# Side-chain swaps in a nanobody against an antibiotic biosynthesis monooxygenase

The target is an antibiotic biosynthesis monooxygenase from Actinomycetes.

Target sequence: MFTFINRFTVSGDPVEFEQVLARLHGFMKAQPGYGSHQLYRSKKDPQIYVEIAHWDDPDAHRTAVSSPGFAERIGELRQLTTADPAPFAAVELAEVPA

Starting nanobody, numbered sequentially along the chain: QVQLQESGGGLVQAGGSLRLSCAASGTISNFYRLGWYRQAPGKEREFVAAILLSVYTNYADSVKGRFTISRDNAKNTVYLQMNSLKPEDTAVYYCAVDRGGGPTSGEYEYWGQGTQVTVSS

Predicted structure:
């Protein structure tokens, strides 16, 4: 499993951002190896969003973001927001004996 | 608007190394892709390496394991480290950046003027 986390700092209209992101996500949902996603909006700063996505493997995600369909859609999003995307690994915290 | 200027090209013997630099005059921190392309005389321009979303690096098969693309955000600069150079690597090398929204493959928004790399046997 591959985890991708992207922090958005929206500079444009958040309503328009959500509409544009929904179209990009519609494309990504159809790509081989797409697993799931969740989008969160900060309660402290409503211009901040965090996306957490899961894919079967990093090559599936790489292929999707390299595709013409992704390239067509990312430019509009990038005019509304800056982003800080990165891969993440799950960390299992040690159990402490009772 | 972004202006790109490559440097670091030159003449090198086969097996040698060069590091190309691409200085950008404008902000490139939020670009979809940053890339290097090359063109040998009488040939079409071909893909060498790219950084996508600041997350992935992609390489042409002919350069994998020998070339490394990187960036320095503080200097607004993209690099191409070229090791184990071969005569077949002889070309003009171009840096390019793209914000996205151009679906035609190979369609980058901004290109540098190019820097010559010549690898002698």
């Amino acid at each position: 499993m591959f985890t991708f986390i992207n922090r958005f700092t929206v500079s444009g209209d958040p309503v328009e951002f959500e509409q544009v992101l929904a179209r990009l996500h519609g494309f990504m949902k159809a790509q081989p190896g797409y697993g799931s996603h969740q989008l969160y909006r900060s309660k402290k700063d409503p211009q901040i969003y965090v996306e957490i996505a899961h894919w079967d493997d990093p090559d599936a995600h790489r292929t999707a973001v390299s595709s013409p369909g992704f390239a067509e859609r990312i430019g509009e999003l990038r005019q509304l927001t800056t982003a800080d995307p990165a891969p993440f690994a799950a960390v299992e915290l040690a159990e402490v004996p009772a | 608007q972004v202006q790109l200027q490559e440097s670091g090209g030159g003449l090198v013997q086969a097996g040698g190394s060069l590091r190309l630099s691409c200085a950008a005059s404008g902000t490139i921190s939020n670009f979809y892709r940053l890339g290097w392309y090359r063109q040998a005389p009488g040939k079409e321009r071909e893909f060498v390496a790219a950084i996508l979303l600041s997350v992935y690096t992609n390489y042409a098969d002919s350069v994998k394991g020998r070339f490394t693309i990187s960036r320095d955000n503080a200097k607004n600069t993209v690099y191409l480290q070229m090791n184990s150079l071969k005569p077949e690597d002889t070309a003009v090398y171009y840096c390019a950046v793209d914000r996205g929204g151009g679906p035609t493959s190979g369609e980058y928004e901004y290109w540098g003027q190019g820097t010559q790399v010549t690898v002698s046997s």

Every structure and binding outcome here is computed, and none has been measured.

## Trial 1: Asn30→Gly and Pro103→Leu

The binder's Asn30, in CDR1, hydrogen-bonds to target Arg78 and the Thr81 backbone and rests against Thr82; its Pro103, in CDR3, grazes target Glu72. With glycine and leucine in their places, the nanobody is predicted to bind worse, and the starting design remains the incumbent. No reliable pose emerges, though losing the polar side chain at position 30 is a plausible cost.

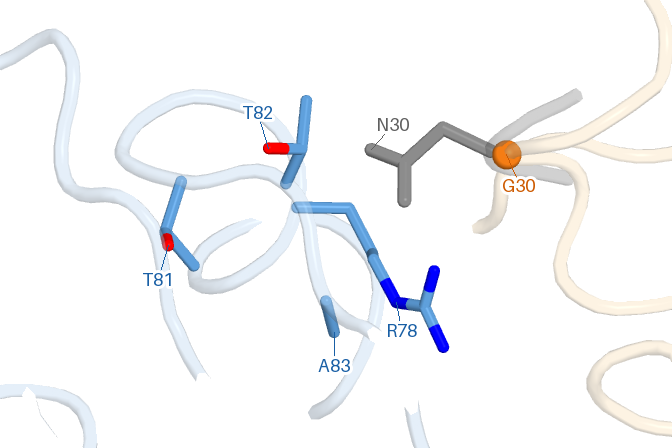
Asn30→Gly laid onto the incumbent's pose, with the old side chain gray, the new residue orange and target Arg78, Thr81, Thr82 and Ala83 blue. Throughout, dashed lines are the polar contacts of just the one model drawn; the text counts only contacts that most of the models share.

## Trial 2: Asn30→Gln and Leu53→Ile

Binder Asn30, bonded to target Arg78 and Thr81, lengthens to glutamine, while CDR2's Leu53, against target Val65 and Phe70, becomes isoleucine. The pair scores above the incumbent and is carried forward. Gln30 keeps only the packing against target Thr82, but Ile53 adds target Phe4 to its neighbors. Fuller coverage of this hydrophobic patch may outweigh the lost hydrogen bonds, although neither swap is tested alone.

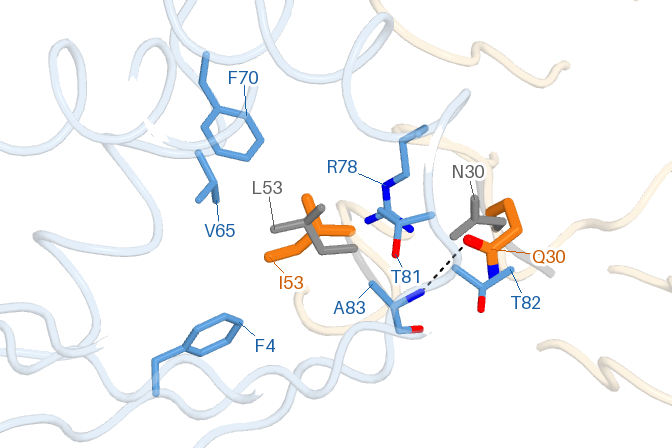
Leu53→Ile and Asn30→Gln with target Phe4, Val65, Phe70, Arg78 and Thr82.

## Trial 3: Leu52→Ile and Gly102→Thr

Isoleucine replaces CDR2's Leu52, which lies against target Val65 and Ser66, and threonine replaces CDR3's Gly102, which has no steady contact. Together they are predicted to boost binding, giving a new incumbent. Ile52 packs against target Val65 alone, Thr102 brushes target Ala71 and Glu72, and the binder's Gln30 gains hydrogen bonds to target Arg78. The benefit may be indirect, with the β-branched residues settling the loops differently.

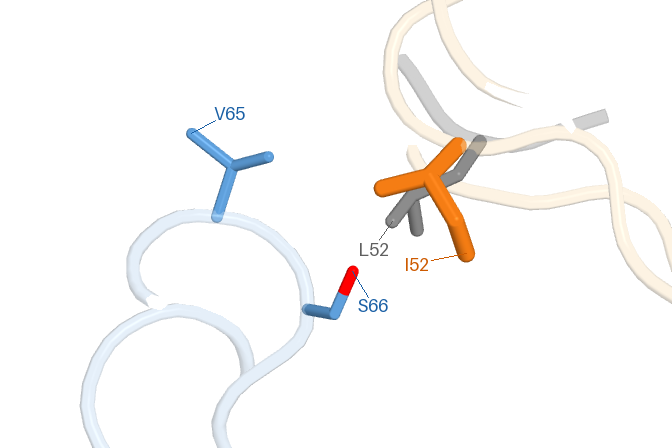
Leu52→Ile beside target Val65 and Ser66.

## Trial 4: Gln30→Trp and Arg99→Tyr

Binder Gln30 now hydrogen-bonds to target Arg78 and the Ala83 backbone and touches Thr82, while CDR3's Arg99 skims target Ile74, Gly75 and Arg78. Making both aromatic is computed to be unfavorable. Trp30 spreads over target Ile74, Arg78, Thr82 and Ala83; binder Tyr99 packs against that arginine, and binder Glu109 forms a salt bridge with it. These gains apparently cannot repay the lost hydrogen bonds at position 30 and Ile52's lost packing against target Val65.

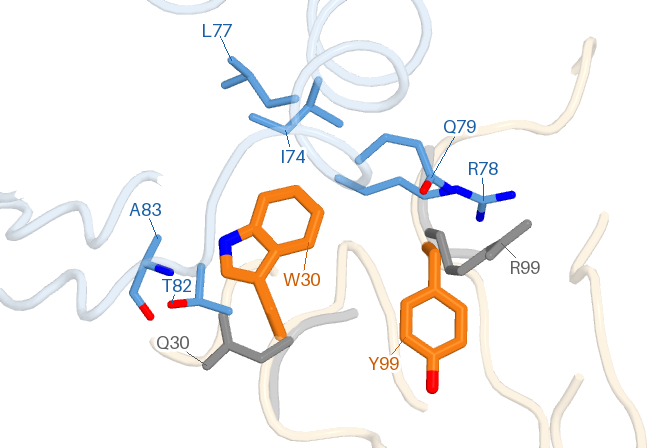
Gln30→Trp and Arg99→Tyr with target Ile74, Arg78, Thr82 and Ala83.

## Trial 5: Ile52→Val and Asn58→Trp

In CDR2, valine replaces Ile52, which contacts target Val65, and tryptophan replaces Asn58, which hydrogen-bonds to target Arg62 and Ser66. This variant underperforms the incumbent in silico. Val52 scarcely reaches the target, and Trp58 lies against both former partners but bonds only to Ser66. Binder Gln30 also loses hydrogen bonds to target Arg78 and Ala83, so looser packing and weakened polar contacts may both contribute.

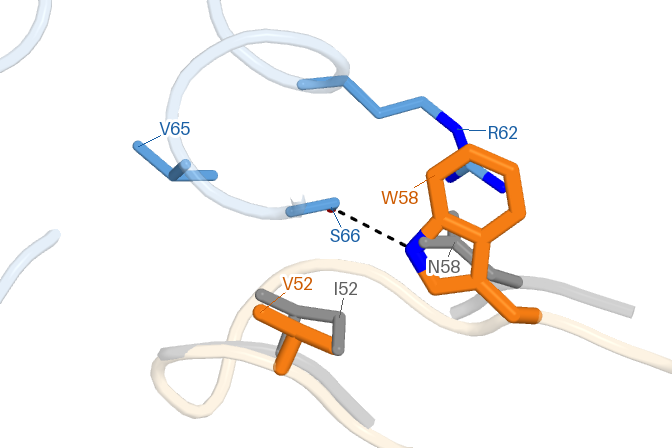
Asn58→Trp and Ile52→Val with target Arg62, Val65 and Ser66.

## Trial 6: Ile52→Asp and Gly101→Ser

Binder Ile52, against target Val65, becomes aspartate, and CDR3's Gly101, hydrogen-bonded backbone to backbone with target Ala71, becomes serine. The result scores far below the incumbent and cannot be placed confidently on the target. A carboxylate would likely shed water at high cost beside a valine, and serine may restrict a backbone shape that glycine permits.

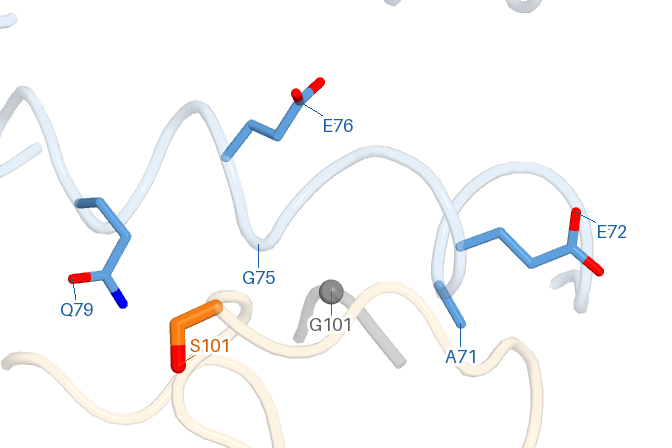
Gly101→Ser laid onto the incumbent's pose, near target Ala71, Glu72 and Gly75.

## Trial 7: Tyr32→Asn and Arg33→Ile

CDR1's Tyr32 hydrogen-bonds to the backbone of target Val65 and nestles against Phe70, Ala71 and Ile74; binder Arg33 makes no lasting contact. Swapping them for asparagine and isoleucine is predicted to diminish binding greatly. Asn32 retains only target Ile74, Ile33 stays out of contact, and Gln30 loses much of its hold. New contacts from binder Ser29 and Arg99 to target Arg78, and from binder Ser54 to target Pro85, seem a poor substitute for the aromatic ring.

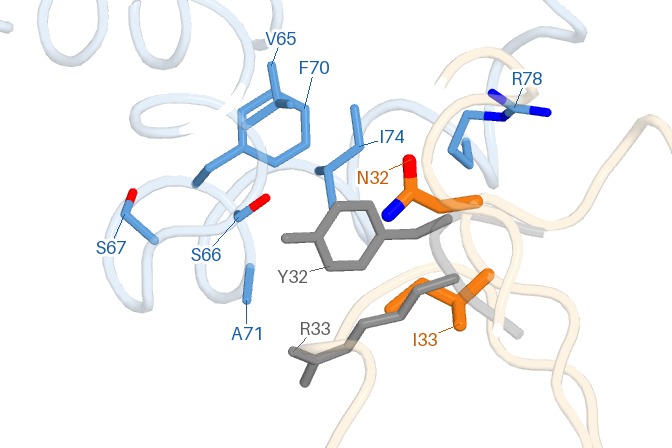
Tyr32→Asn and Arg33→Ile with target Val65, Phe70, Ala71 and Ile74.

## Trial 8: Val55→Asn and Gly100→Tyr

CDR2's Val55, resting on target Pro85, becomes asparagine, while CDR3's Gly100, just within reach of target Ala71, Ile74 and Gly75, becomes tyrosine. The design is predicted to bind far worse. Without a dependable pose the cause is uncertain: an amide may suit the nonpolar proline poorly, or the rigid tyrosine ring may crowd the target helix.

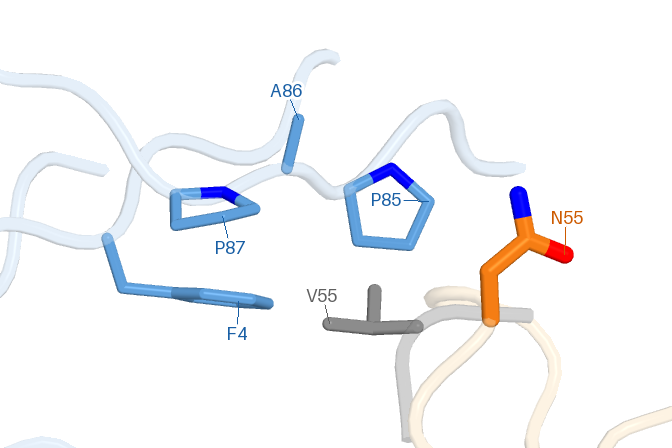
Val55→Asn laid onto the incumbent's pose, near target Phe4, Pro85 and Pro87.

## Trial 9: Tyr56→Asp and Asn58→Asp

CDR2's Tyr56 hydrogen-bonds to target His61 and packs against His61, Arg62 and Val65; binder Asn58 bonds to target Arg62 and Ser66. With aspartate at both positions, the design scores about level with the incumbent, which stays. Asp56 keeps the His61 bond and adds one to the target's Arg62 backbone, and Asp58 forms a salt bridge with that arginine. Such gains may offset the loss of the ring, the Ser66 bond and binder Thr57's backbone bond to Arg62.

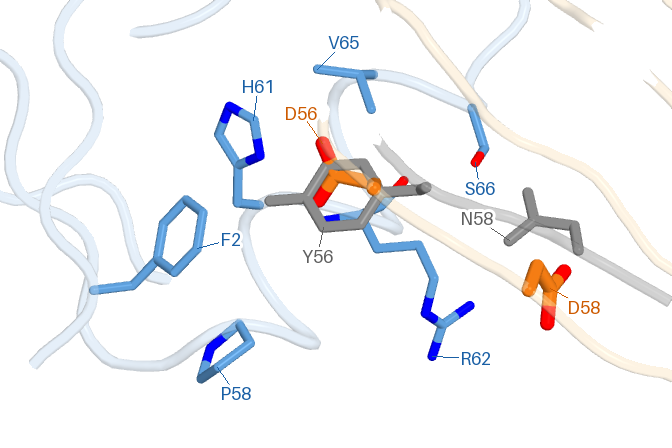
Tyr56→Asp and Asn58→Asp with target His61, Arg62, Val65 and Ser66.

## Trial 10: Tyr56→Phe and Thr102→Asn

Binder Tyr56, hydrogen-bonded to target His61, loses its hydroxyl, and binder Thr102, lightly touching target Ala71 and Glu72, becomes asparagine. The combination is computed to be strongly unfavorable and yields no trustworthy pose. Phenylalanine cannot make the hydroxyl's hydrogen bond, which suggests that this bond matters, although Asn102 may share the blame.

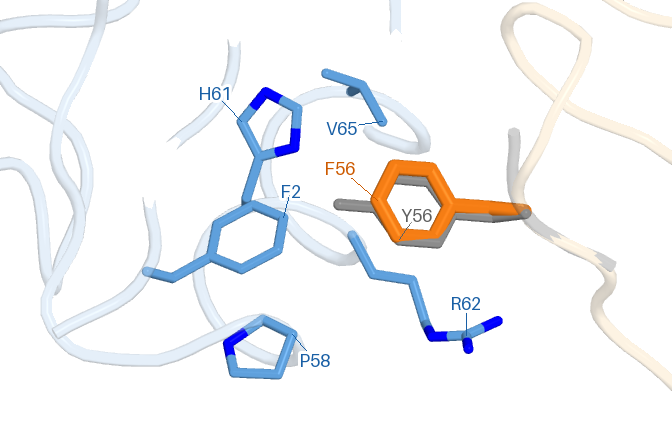
Tyr56→Phe laid onto the incumbent's pose, near target His61, Arg62 and Val65.

## Trial 11: Thr57→Gln and Gly101→Asn

Binder Thr57 in CDR2 and Gly101 in CDR3 hydrogen-bond through their backbones to target Arg62 and Ala71, respectively. With glutamine and asparagine there, the variant underperforms by a wide margin in silico. Its placement is unresolved, but as in trial 6, a side chain at position 101 may distort the loop.

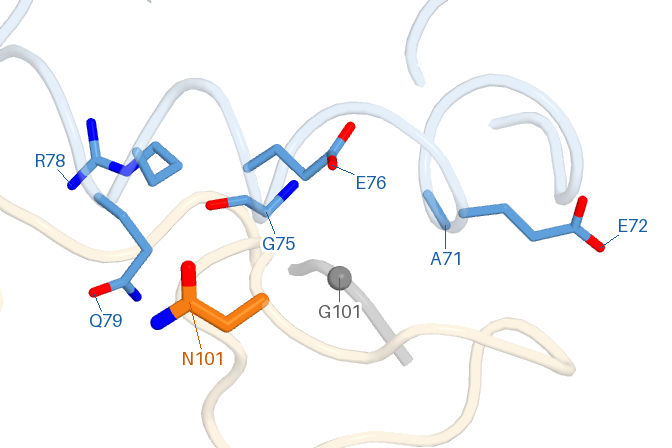
Gly101→Asn laid onto the incumbent's pose, near target Ala71, Glu72 and Gly75.

## Trial 12: Thr57→Trp and Ser105→Lys

Tryptophan replaces binder Thr57, whose backbone bonds to target Arg62, and lysine replaces CDR3's Ser105, on the fringe of target Glu72. These swaps are predicted to diminish binding sharply. No convincing pose is found, so contacts cannot explain the result; a positive charge near the glutamate evidently does not rescue the pair.

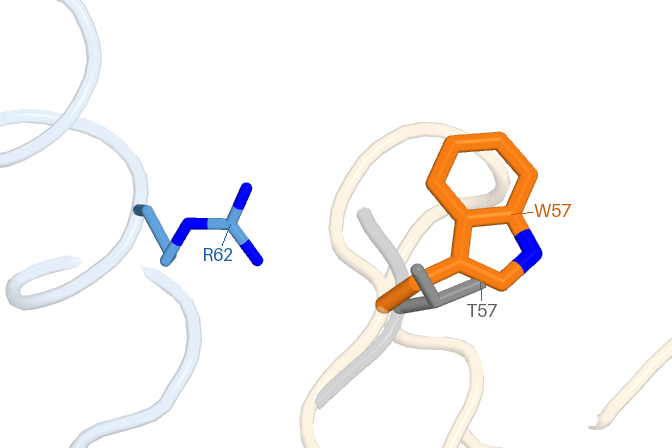
Thr57→Trp laid onto the incumbent's pose, near target Arg62.

## Trial 13: Ile52→Asn and Pro103→Arg

Binder Ile52, packed against target Val65, becomes asparagine, and binder Pro103, grazing target Glu72, becomes arginine. The variant scores far below the incumbent, with no settled pose. As in trial 6, a polar group facing the valine is a likely liability, though removing proline may also loosen CDR3.

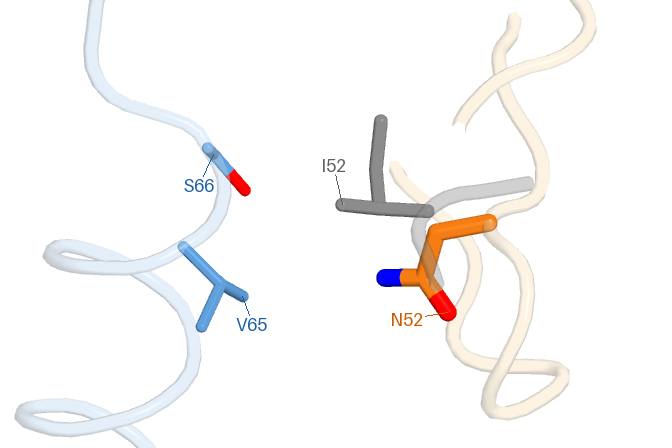
Ile52→Asn laid onto the incumbent's pose, near target Val65 and Ser66.

## Trial 14: Tyr56→Val and Thr57→Tyr

Valine replaces binder Tyr56, which contacts target His61, Arg62 and Val65, and tyrosine replaces binder Thr57, backbone-bonded to Arg62. Binding is predicted to be far worse. Tyr57 preserves the backbone bond, but Val56 loses target His61 altogether, and Gln30 loses hydrogen bonds to target Arg78 and Ala83. These losses probably outweigh Ile52's added packing against target Ser66.

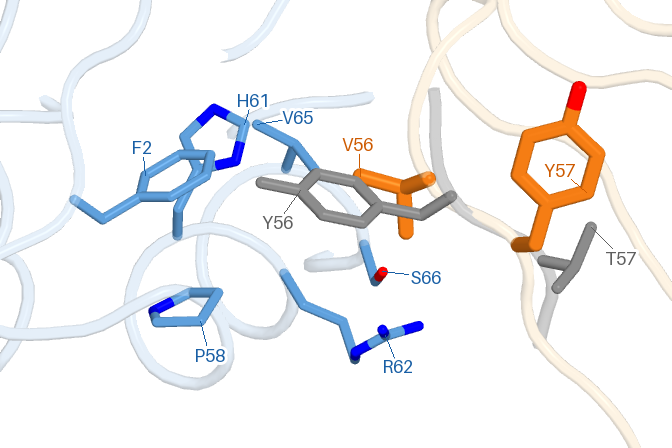
Tyr56→Val and Thr57→Tyr with target His61, Arg62, Val65 and Ser66.

## Trial 15: Thr57→Glu and Gly100→Leu

Binder Thr57, backbone-bonded to target Arg62, becomes glutamate, and binder Gly100, faintly touching target Ala71, Ile74 and Gly75, becomes leucine. This design outperforms the incumbent in silico and replaces it. Glu57 keeps the same bond, with no salt bridge modelled. Leu100 bonds backbone to backbone with target Gly75 and packs against Arg78 and Gln79, while binder Gly101 releases target Ala71. The added packing along the helix is a plausible reason, but the two swaps' effects cannot be separated.

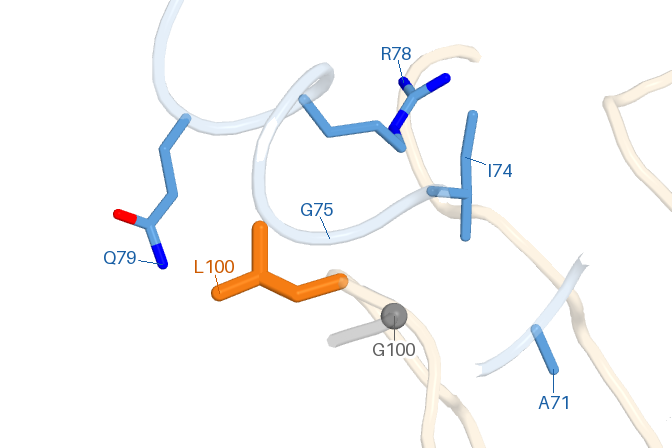
Gly100→Leu with target Ala71, Gly75, Arg78 and Gln79.

## Trial 16: Tyr32→Gly and Tyr56→Leu

Glycine replaces binder Tyr32, which engages target Val65, Phe70, Ala71 and Ile74, and leucine replaces binder Tyr56, which engages target His61, Arg62 and Val65. The change is computed to be highly unfavorable, and no reliable complex is obtained. Removing both rings and their hydrogen bonds probably strips away central anchors.

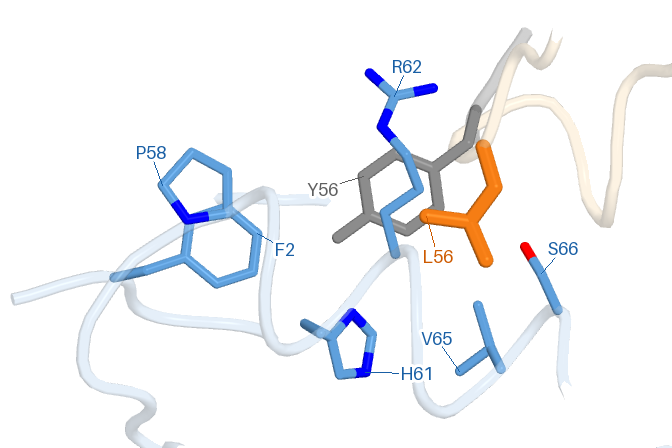
Tyr56→Leu laid onto the incumbent's pose, near target His61, Arg62 and Val65.

## The design with Asn30→Gln, Leu52→Ile, Leu53→Ile, Thr57→Glu, Gly100→Leu and Gly102→Thr

The best design combines the swaps of trials 2, 3 and 15. It is predicted to bind far better than the starting nanobody, and its interface is modelled with confidence.

Final sequence: QVQLQESGGGLVQAGGSLRLSCAASGTISQFYRLGWYRQAPGKEREFVAAIIISVYENYADSVKGRFTISRDNAKNTVYLQMNSLKPEDTAVYYCAVDRLGTPTSGEYEYWGQGTQVTVSS

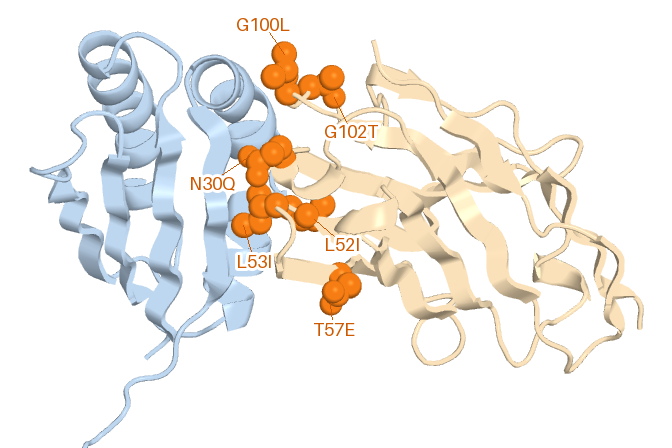
The whole final complex, with the target pale blue, the binder pale orange and side chains that differ from the start as orange spheres.

Because every swap comes paired, preferences at single positions are inferences. The predictions favor a hydrophobic center: binder Tyr32 against target Phe70, Ala71 and Ile74, isoleucines at 52 and 53 covering target Val65, Phe4 and Phe70 between them, and binder Val55 on target Pro85.

Around that center they favor polar partners. Binder position 56 appears to need a hydrogen bond to target His61, supplied by tyrosine or, alongside Asp58, by aspartate. Binder Asn58 suits target Arg62 and Ser66, and binder Gln30 suits the edge formed by target Arg78, Thr82 and Ala83. Glutamate at 57 is favored together with a leucine at 100 that lies along target Arg78 and Gln79.

The predictions disfavor designs that remove Tyr32, shorten Ile52, make 52 or 55 polar, or leave 56 without a hydrogen-bonding group. The same holds for glycine at 30, a side chain at 101, and large aromatics at 30, 57, 58, 99 or 100, even where these add packing.